# Designing an antibody Fv against a PqqD family protein

The target is a PqqD family protein from Microbacterium, or possibly one domain of it. The site is a helical face bordered by a strand and loops.

Target sequence: MSIGVAPSVGVEIADDAVYAAALPDGPIIVLRDSAQLIWQEAVGRERDQAIAAIAGLTGEAEGAISGPFHAFVDELVALGLLRED

Starting Fv: VH: DVQLQESGPSLVKPSQTLSLTCSVTGDSITSNLWSWIRKFPGNRLEYMGYVRPKGGTIYNPSLKSRISITRDTSKNQYYLDLNSVTTEDTATYYCANSIREYWGQGTLVTVSA VL: DIVLTQSPATLSVTPGNSVSLSCRASQSTDFLLHWYQQKSHESPRLLIKAATQRVSGIPSRFSGSGSGTDFTLSINSVETEDFGMYFCQQAFTGARTFGGGTKLEIK

Predicted starting complex, target first:
Amino acid sequence: MSIGVAPSVGVEIADDAVYAAALPDGPIIVLRDSAQLIWQEAVGRERDQAIAAIAGLTGEAEGAISGPFHAFVDELVALGLLRED
Amino acid sequence: DVQLQESGPSLVKPSQTLSLTCSVTGDSITSNLWSWIRKFPGNRLEYMGYVRPKGGTIYNPSLKSRISITRDTSKNQYYLDLNSVTTEDTATYYCANSIREYWGQGTLVTVSA
Amino acid sequence: DIVLTQSPATLSVTPGNSVSLSCRASQSTDFLLHWYQQKSHESPRLLIKAATQRVSGIPSRFSGSGSGTDFTLSINSVETEDFGMYFCQQAFTGARTFGGGTKLEIK
């Protein structure tokens, strides 16, 4: 139910990006801008909670965030970078 | 190995609902995302939508009012319903897994009076 | 919504030569861009996922590069079995938009 980092994925959070890689030899991917925001607010939260947090941070309506949020998280789960319990 | 197979009618009349089935073997319909994609004459691809492991769906906004993707976990099948079709919906319809690594063979559906 | 523009629309090449195919997005897709090959009478085949990651079983002559809005699929030493359509797809938004394709054909 809550979103987490997938097993054996290493993460480093910097001011302007999230860096993630499947350990030990997976390529480093870099998430910036809205991708960074979604990752940082999603990890450790349920989807509805993350959407509300993003709405609070950005001032955008939850309805405008919900679709893009779900599509992004679904793709990262499918790619093996995130998981949901 | 994961295999996907589309089935359904090859001819549908305008204003009717286009209904297709994707039968999946080699993986559980509840463990991945499962997609529908179509290819129009002239080699244009359109992503239609998908169903999540827990049953929620995401649709292409261009189709939101007409599309429904459902599943039957006991049969390991998922379905496409596209309402109110026109000749513009004539296409080859594919089912595919979450990262689109495995595709069905495709089924041509013609919408014609 | 994100528009993907593929160029050129058709690319004629002699086998053995190398080519690059372009995909440009109207707004950032971050790293969530995928490349597919579709040969006549076949289903699409995923070549490259997440901009740069070659899928298992895809020959090493295929490689992907780019991020954000500008992406390239490179094919070193094109072989006769490589002729067909190539599509990019963004998976950043729910529309998961495909580009219009590049046809790779024998010169």

Numbering is sequential along each chain. Binder residues carry VH or VL, and unprefixed residues belong to the target. At the start, VH meets acidic D74, both chains meet E75, and VL covers a hydrophobic patch including I29, L31, F72 and L76.

All structures and outcomes here come from computation, and none from an assay. Each variant is built on the running best, and its substitutions carry forward only if it takes that place.

## VH I99V + VL G94E

VH I99, in CDR-H3, packs against A78 and L79, while VL G94, in CDR-L3, grazes A71. Versus the running best, the variant is predicted to bind better, and both substitutions carry forward. Valine keeps the same hydrophobic partners, and glutamate reaches G67 and P68. That added surface may help, though the two effects cannot be separated.

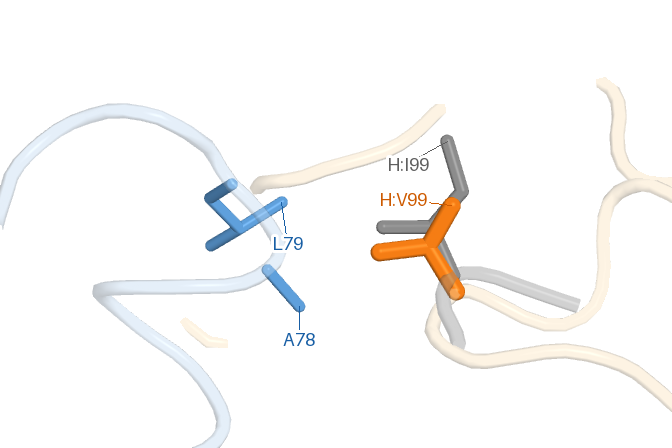
VH I99V beside A78 and L79, with the old side chain gray, the new one orange and target residues blue. Throughout, dashed lines are the polar contacts of just the one model drawn; the text goes by what most predictions agree on, which may be fewer bonds.

## VL K49M + VL E94W

Framework residue VL K49 touches L79, and VL E94 rests on G67 and P68. The predicted consequence for complex formation is a large loss. Both replacements keep their partners, while VH R52 loses H70. Bulky tryptophan might shift the fit, but the contacts leave so large a drop unexplained.

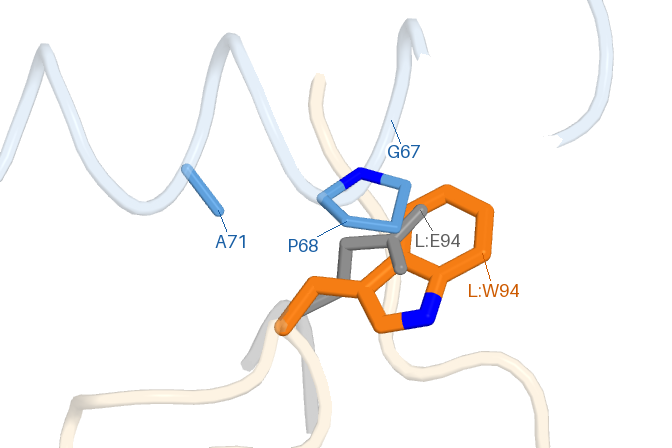
VL E94W with G67, P68 and A71.

## VH L33R + VL T52G

VH L33, in CDR-H1, packs against D74, and VL T52, in CDR-L2, brushes P27. In predicted binding, this is a step backward. Arginine forms a salt bridge with D74, and glycine makes no steady contact. VL F31 and VL A50 gain L79, while VL D30 loses A35. D74 already pairs with VH R52, so another positive charge may add little.

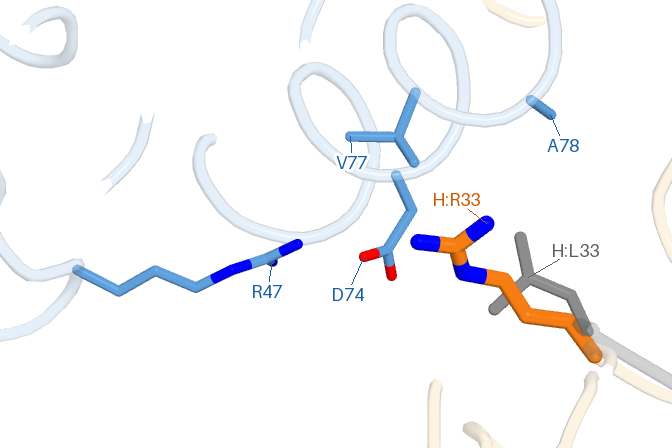
VH L33R with R47, D74, V77 and A78.

## VH Y50P + VH S98E + VH R100Y

VH Y50, in CDR-H2, packs against D74 and hydrogen-bonds to it. VH S98 skims A78, and VH R100 forms a salt bridge with E75. Against the target, the variant is predicted to perform worse. Proline and the new tyrosine hold no steady contact, and glutamate lands near E75. Charge repulsion and the missing bond to D74 are plausible costs.

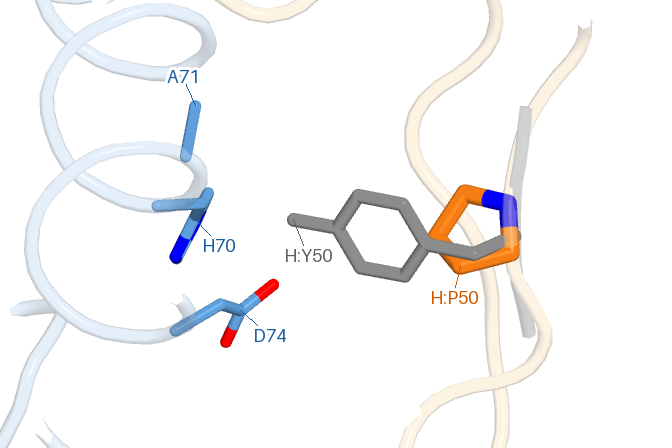
VH Y50P with H70, A71 and D74.

## VH W34F + VL D30E + VL A95S

VL D30, in CDR-L1, hydrogen-bonds to the R32 backbone and touches A35. VH W34 and VL A95 have no steady target contact. The variant is predicted to bind better than the running best, and all three substitutions carry forward. Glutamate preserves both interactions and the other two stay off the target, so the contacts do not explain the gain.

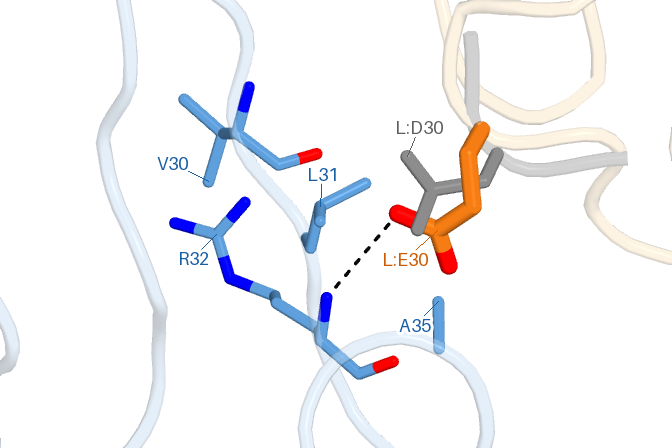
VL D30E with V30, L31, R32 and A35.

## VH Y50L + VH I58V + VH R100H

VH Y50 bonds to D74, VH I58 packs against H70, and VH R100 pairs with E75. The modelled consequence is a large loss. Leucine and valine only graze the helix, and histidine makes no steady contact. VL E30 also loses its backbone bond, and VL R96 its packing against E75. Shortening two CDR-H2 side chains probably loosens the hold around D74.

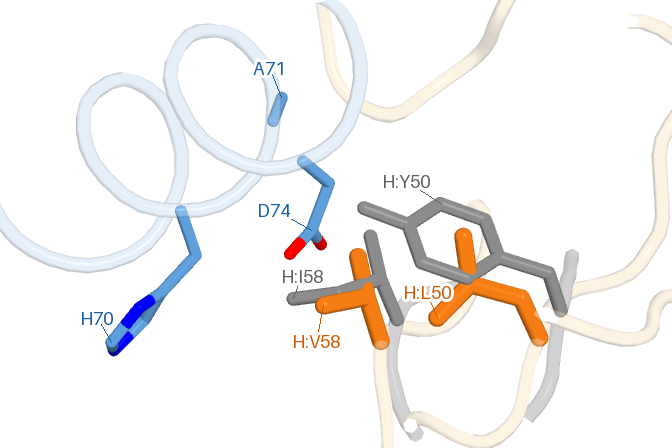
VH Y50L + VH I58V with H70, A71 and D74.

## VH F34S + VH R100Y + VL E94P

VH F34 lies off the interface, VH R100 pairs with E75, and VL E94 touches G67. In predicted binding, this is neither a gain nor a loss, so the running best stays. Serine remains off the target, tyrosine hydrogen-bonds to E75, and proline covers G67, P68 and A71, while VL R96 stops packing against E75. Unless opposing effects cancel, neither replaced charge seems essential.

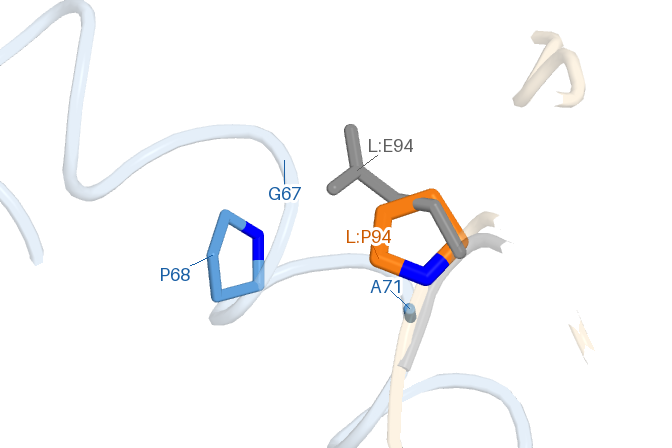
VL E94P with G67, P68 and A71.

## VL E30R + VL F31L + VL L32Y

In CDR-L1, VL E30 meets the R32 backbone and A35. VL F31 packs against I29, L31, L76 and L81, and VL L32 against F72, E75 and L76. The variant is predicted to perform far worse, and no reliable binding pose emerges. Reversing a charge while resizing two hydrophobic side chains may spoil the loop's fit.

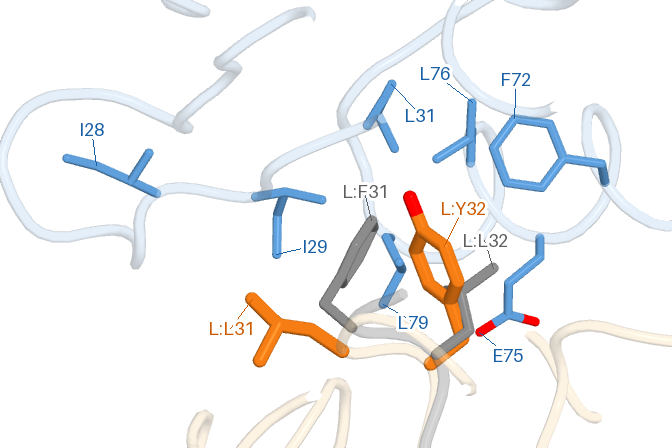
VL L32Y + VL F31L with I29, L31, F72, L76 and nearby target residues.

## VH V99I + VL T52D + VL E94G

VH V99 touches A78 and L79, VL T52 brushes P27, and VL E94 meets G67. Versus the running best, the variant is expected to bind worse. Isoleucine keeps only L79, aspartate packs against P27, and glycine just skims A71. Undoing the first variant's substitutions likely contributes, although the aspartate confounds the comparison.

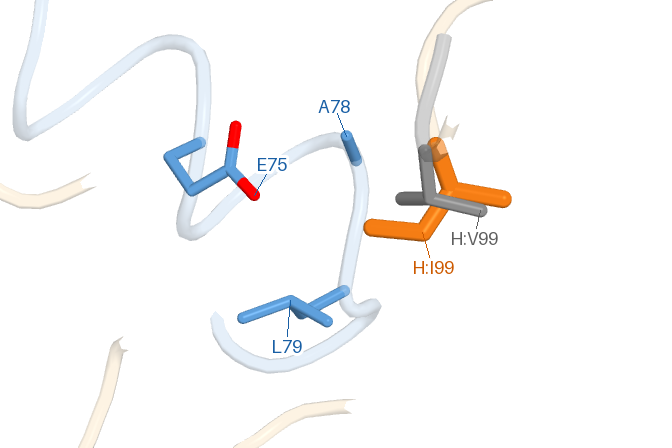
VH V99I with E75, A78 and L79.

## VH L33F + VH Y50R + VL A91K

VH L33 and VH Y50 contact D74, and VL A91, in CDR-L3, sits against E75. The predicted result is a large loss, with no dependable placement of the Fv. Positive charges might seem suited to these acids, but long side chains may crowd positions that already lie close to the helix.

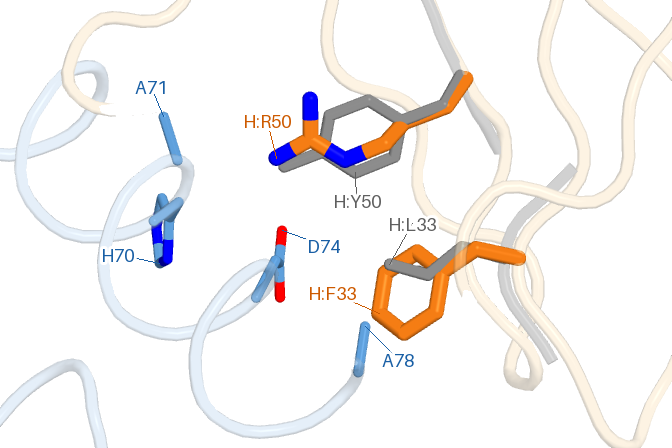
VH Y50R + VH L33F overlaid on the earlier design's pose, with H70, A71, D74 and A78.

## VH L33F + VH R52K + VH I58Y

VH L33 touches D74, and VH I58 touches H70. VH R52 packs against both and forms a salt bridge with D74, close to the like-charged R47. In modelled binding, this is a step backward. Phenylalanine adds V77 and A78, and lysine keeps the salt bridge, but both H70 contacts disappear and VL F92 loses A35. The new packing apparently does not compensate.

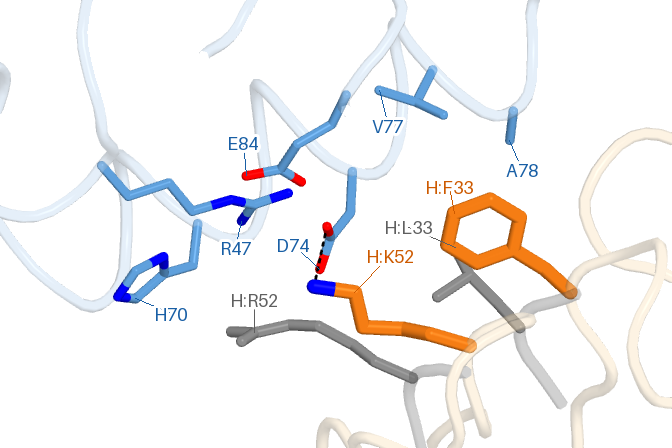
VH R52K + VH L33F with R47, H70, D74, V77, A78 and E84.

## VH R52H + VL F31L

VH R52 pairs with D74, and VL F31 fills the hydrophobic patch between strand and helix. The variant is predicted to perform far worse. Histidine only brushes R47 and D74, and leucine keeps I29 alone, while VL E30 gains packing against R32. Both replacements seem too short for their former roles, and either could drive the drop.

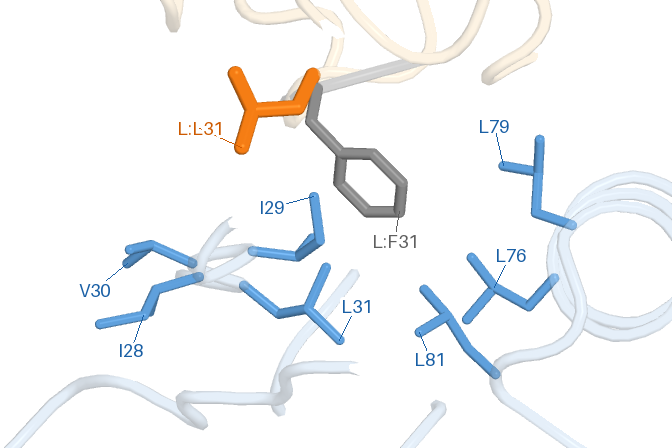
VL F31L with I29, L31, L76, L81 and nearby target residues.

## VH L33Q + VL E30W + VL L32W

VH L33 touches D74, VL E30 meets R32 and A35, and VL L32 lies against F72, E75 and L76. The variant is predicted to bind far worse than the running best, and its pose is uncertain. Two tryptophans may be more than CDR-L1 can fit against this surface.

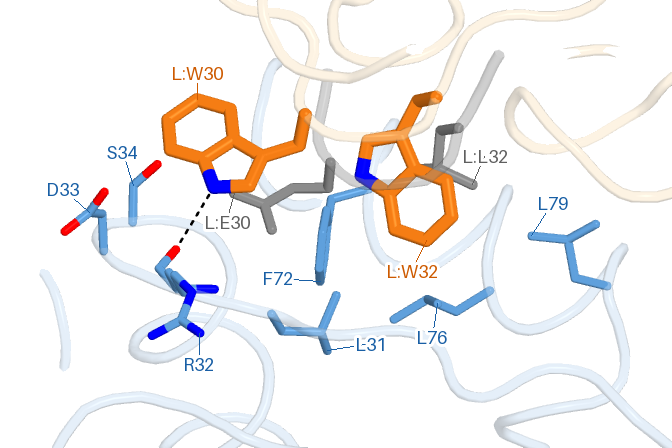
VL L32W + VL E30W with L31, R32, F72, L76 and nearby target residues.

## VL F31Y + VL T93L + VL R96A

VL F31 occupies the hydrophobic patch, and VL T93 grazes A71. VL R96 packs against A71 and E75, bonding to the former's backbone and forming a salt bridge with the latter. The computed consequence is a large loss. Tyrosine touches only I29 and V30, leucine skims P68 and A71, and alanine makes no steady contact. VH R52 also loses H70. A hydroxyl may suit the nonpolar patch poorly, and removing arginine likely costs a polar anchor.

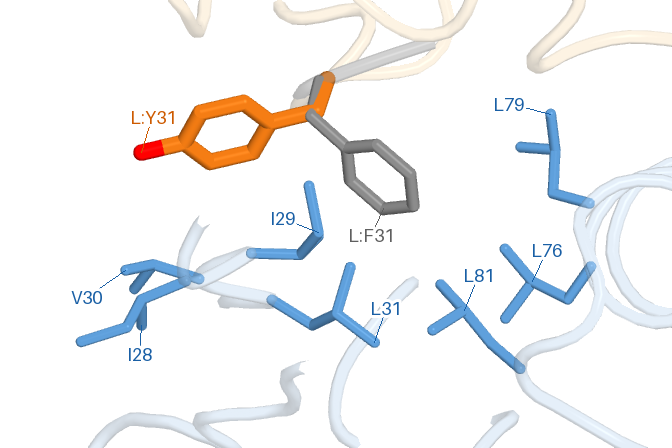
VL F31Y with I29, V30, L31, L76, L81 and nearby target residues.

## VH L33R + VL E30D + VL F92Y

VH L33 touches D74, VL E30 meets R32 and A35, and VL F92 packs against A35 and F72. In predicted binding, this is a large step backward. Arginine now pairs with E75, aspartate loses the backbone bond, and tyrosine keeps only F72. VH V99 loses L79, and VL R96 its packing against E75. Aspartate made that backbone bond in earlier designs, so a broader shift in the interface seems likelier than insufficient reach.

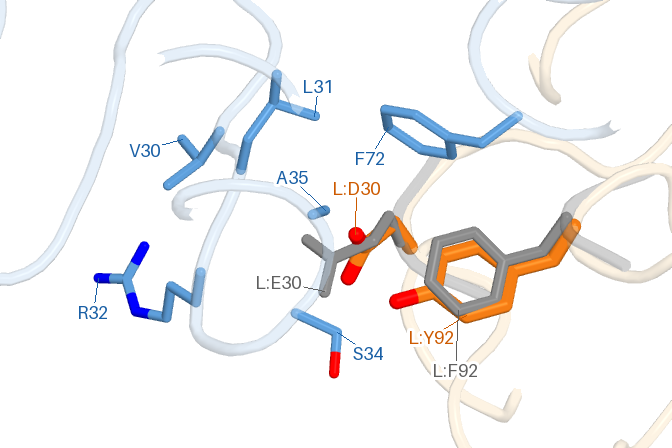
VL F92Y + VL E30D with V30, L31, R32, S34, A35 and F72.

## VH K54S + VH R100L + VL T29V

VH K54, in CDR-H2, touches M1, VH R100 pairs with E75, and VL T29 has no steady target contact. Against the target, the variant is predicted to perform better, and all three substitutions carry forward. None of the new residues holds a steady contact, and VL R96 loses packing against A71 and E75 but keeps its polar bonds. The contacts do not explain the gain, though the VH R100 salt bridge appears dispensable.

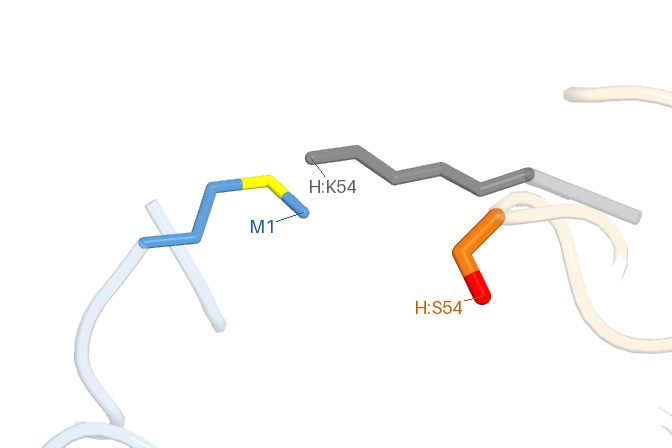
VH K54S beside M1.

## VH V99N + VL E94S

VH V99 packs against A78 and L79, and VL E94 against G67 and P68. Versus the running best, the variant is predicted to bind far worse. Asparagine makes no steady contact, and serine only grazes A71. Polar asparagine probably suits its nonpolar neighbors poorly, while serine, like glycine, seems too small to cover G67 and P68.

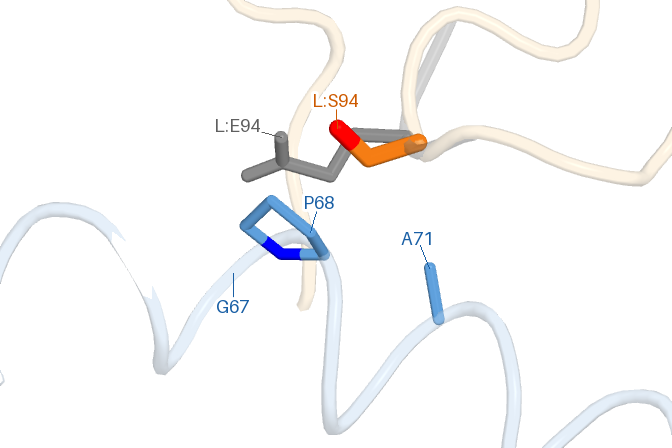
VL E94S with G67, P68 and A71.

## VH Y50I + VH V99K + VL A91G

VH Y50 bonds to D74, VH V99 covers A78 and L79, and VL A91 touches E75. The predicted consequence is a large loss. Isoleucine cannot supply the hydrogen bond and just skims D74, lysine keeps only A78, and glycine grazes A71 and E75. Weaker contact at all three points along the helix is the likely cause.

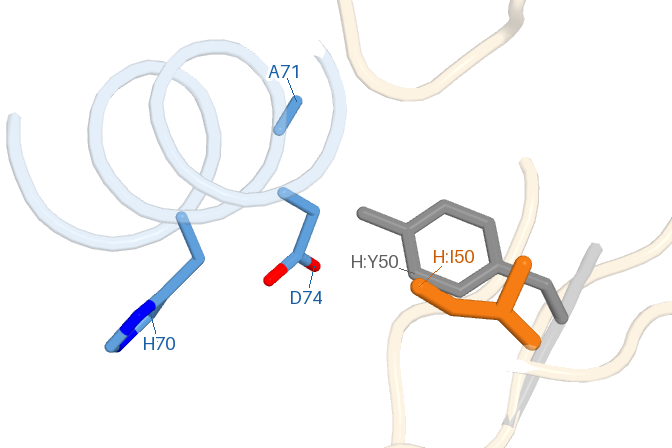
VH Y50I with H70, A71 and D74.

## The final design

The overall best carries VH W34F + VH K54S + VH I99V + VH R100L and VL T29V + VL D30E + VL G94E + VL A95S. It is predicted to bind far better than the start, with a confidently modelled interface.

Final Fv: VH: DVQLQESGPSLVKPSQTLSLTCSVTGDSITSNLFSWIRKFPGNRLEYMGYVRPSGGTIYNPSLKSRISITRDTSKNQYYLDLNSVTTEDTATYYCANSVLEYWGQGTLVTVSA VL: DIVLTQSPATLSVTPGNSVSLSCRASQSVEFLLHWYQQKSHESPRLLIKAATQRVSGIPSRFSGSGSGTDFTLSINSVETEDFGMYFCQQAFTESRTFGGGTKLEIK

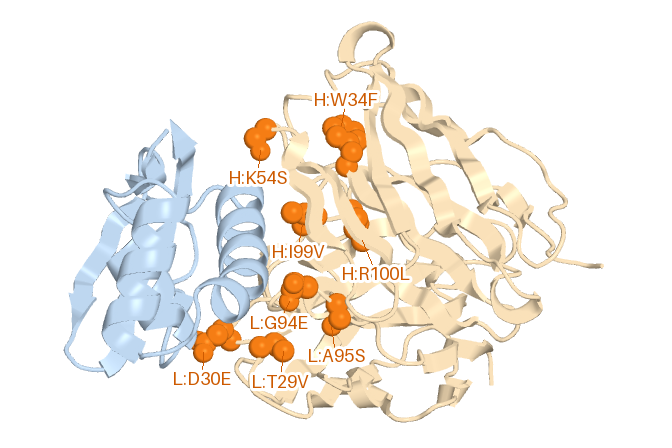
The final complex, with the target pale blue, the binder pale orange and side chains that differ from the start as orange spheres.

## What this target wants

Substitutions always come in groups here, so each preference is an inference. The predictions favor phenylalanine at VL 31 against I29, L31, L76, L79 and L81, with VL L32 and VL F92 on F72. They favor an acidic side chain at VL 30 bonding to the R32 backbone, and a compact hydrophobic one at VH 99 on A78 and L79. At VL 94, glutamate or proline covers G67 and P68.

Around D74, they favor a hydrogen-bonding tyrosine at VH 50, arginine at VH 52 and leucine at VH 33, with VH I58 on H70. E75 is held by the VL R96 salt bridge, small VL A91 and a hydrogen bond from VL H34, which is never varied. VH 100 needs no charge.

The predictions argue against resizing the hydrophobic CDR-L1 residues, putting polar side chains at VH 99, using tryptophan or very small residues at VL 94, and crowding more positive charge around D74 and E75.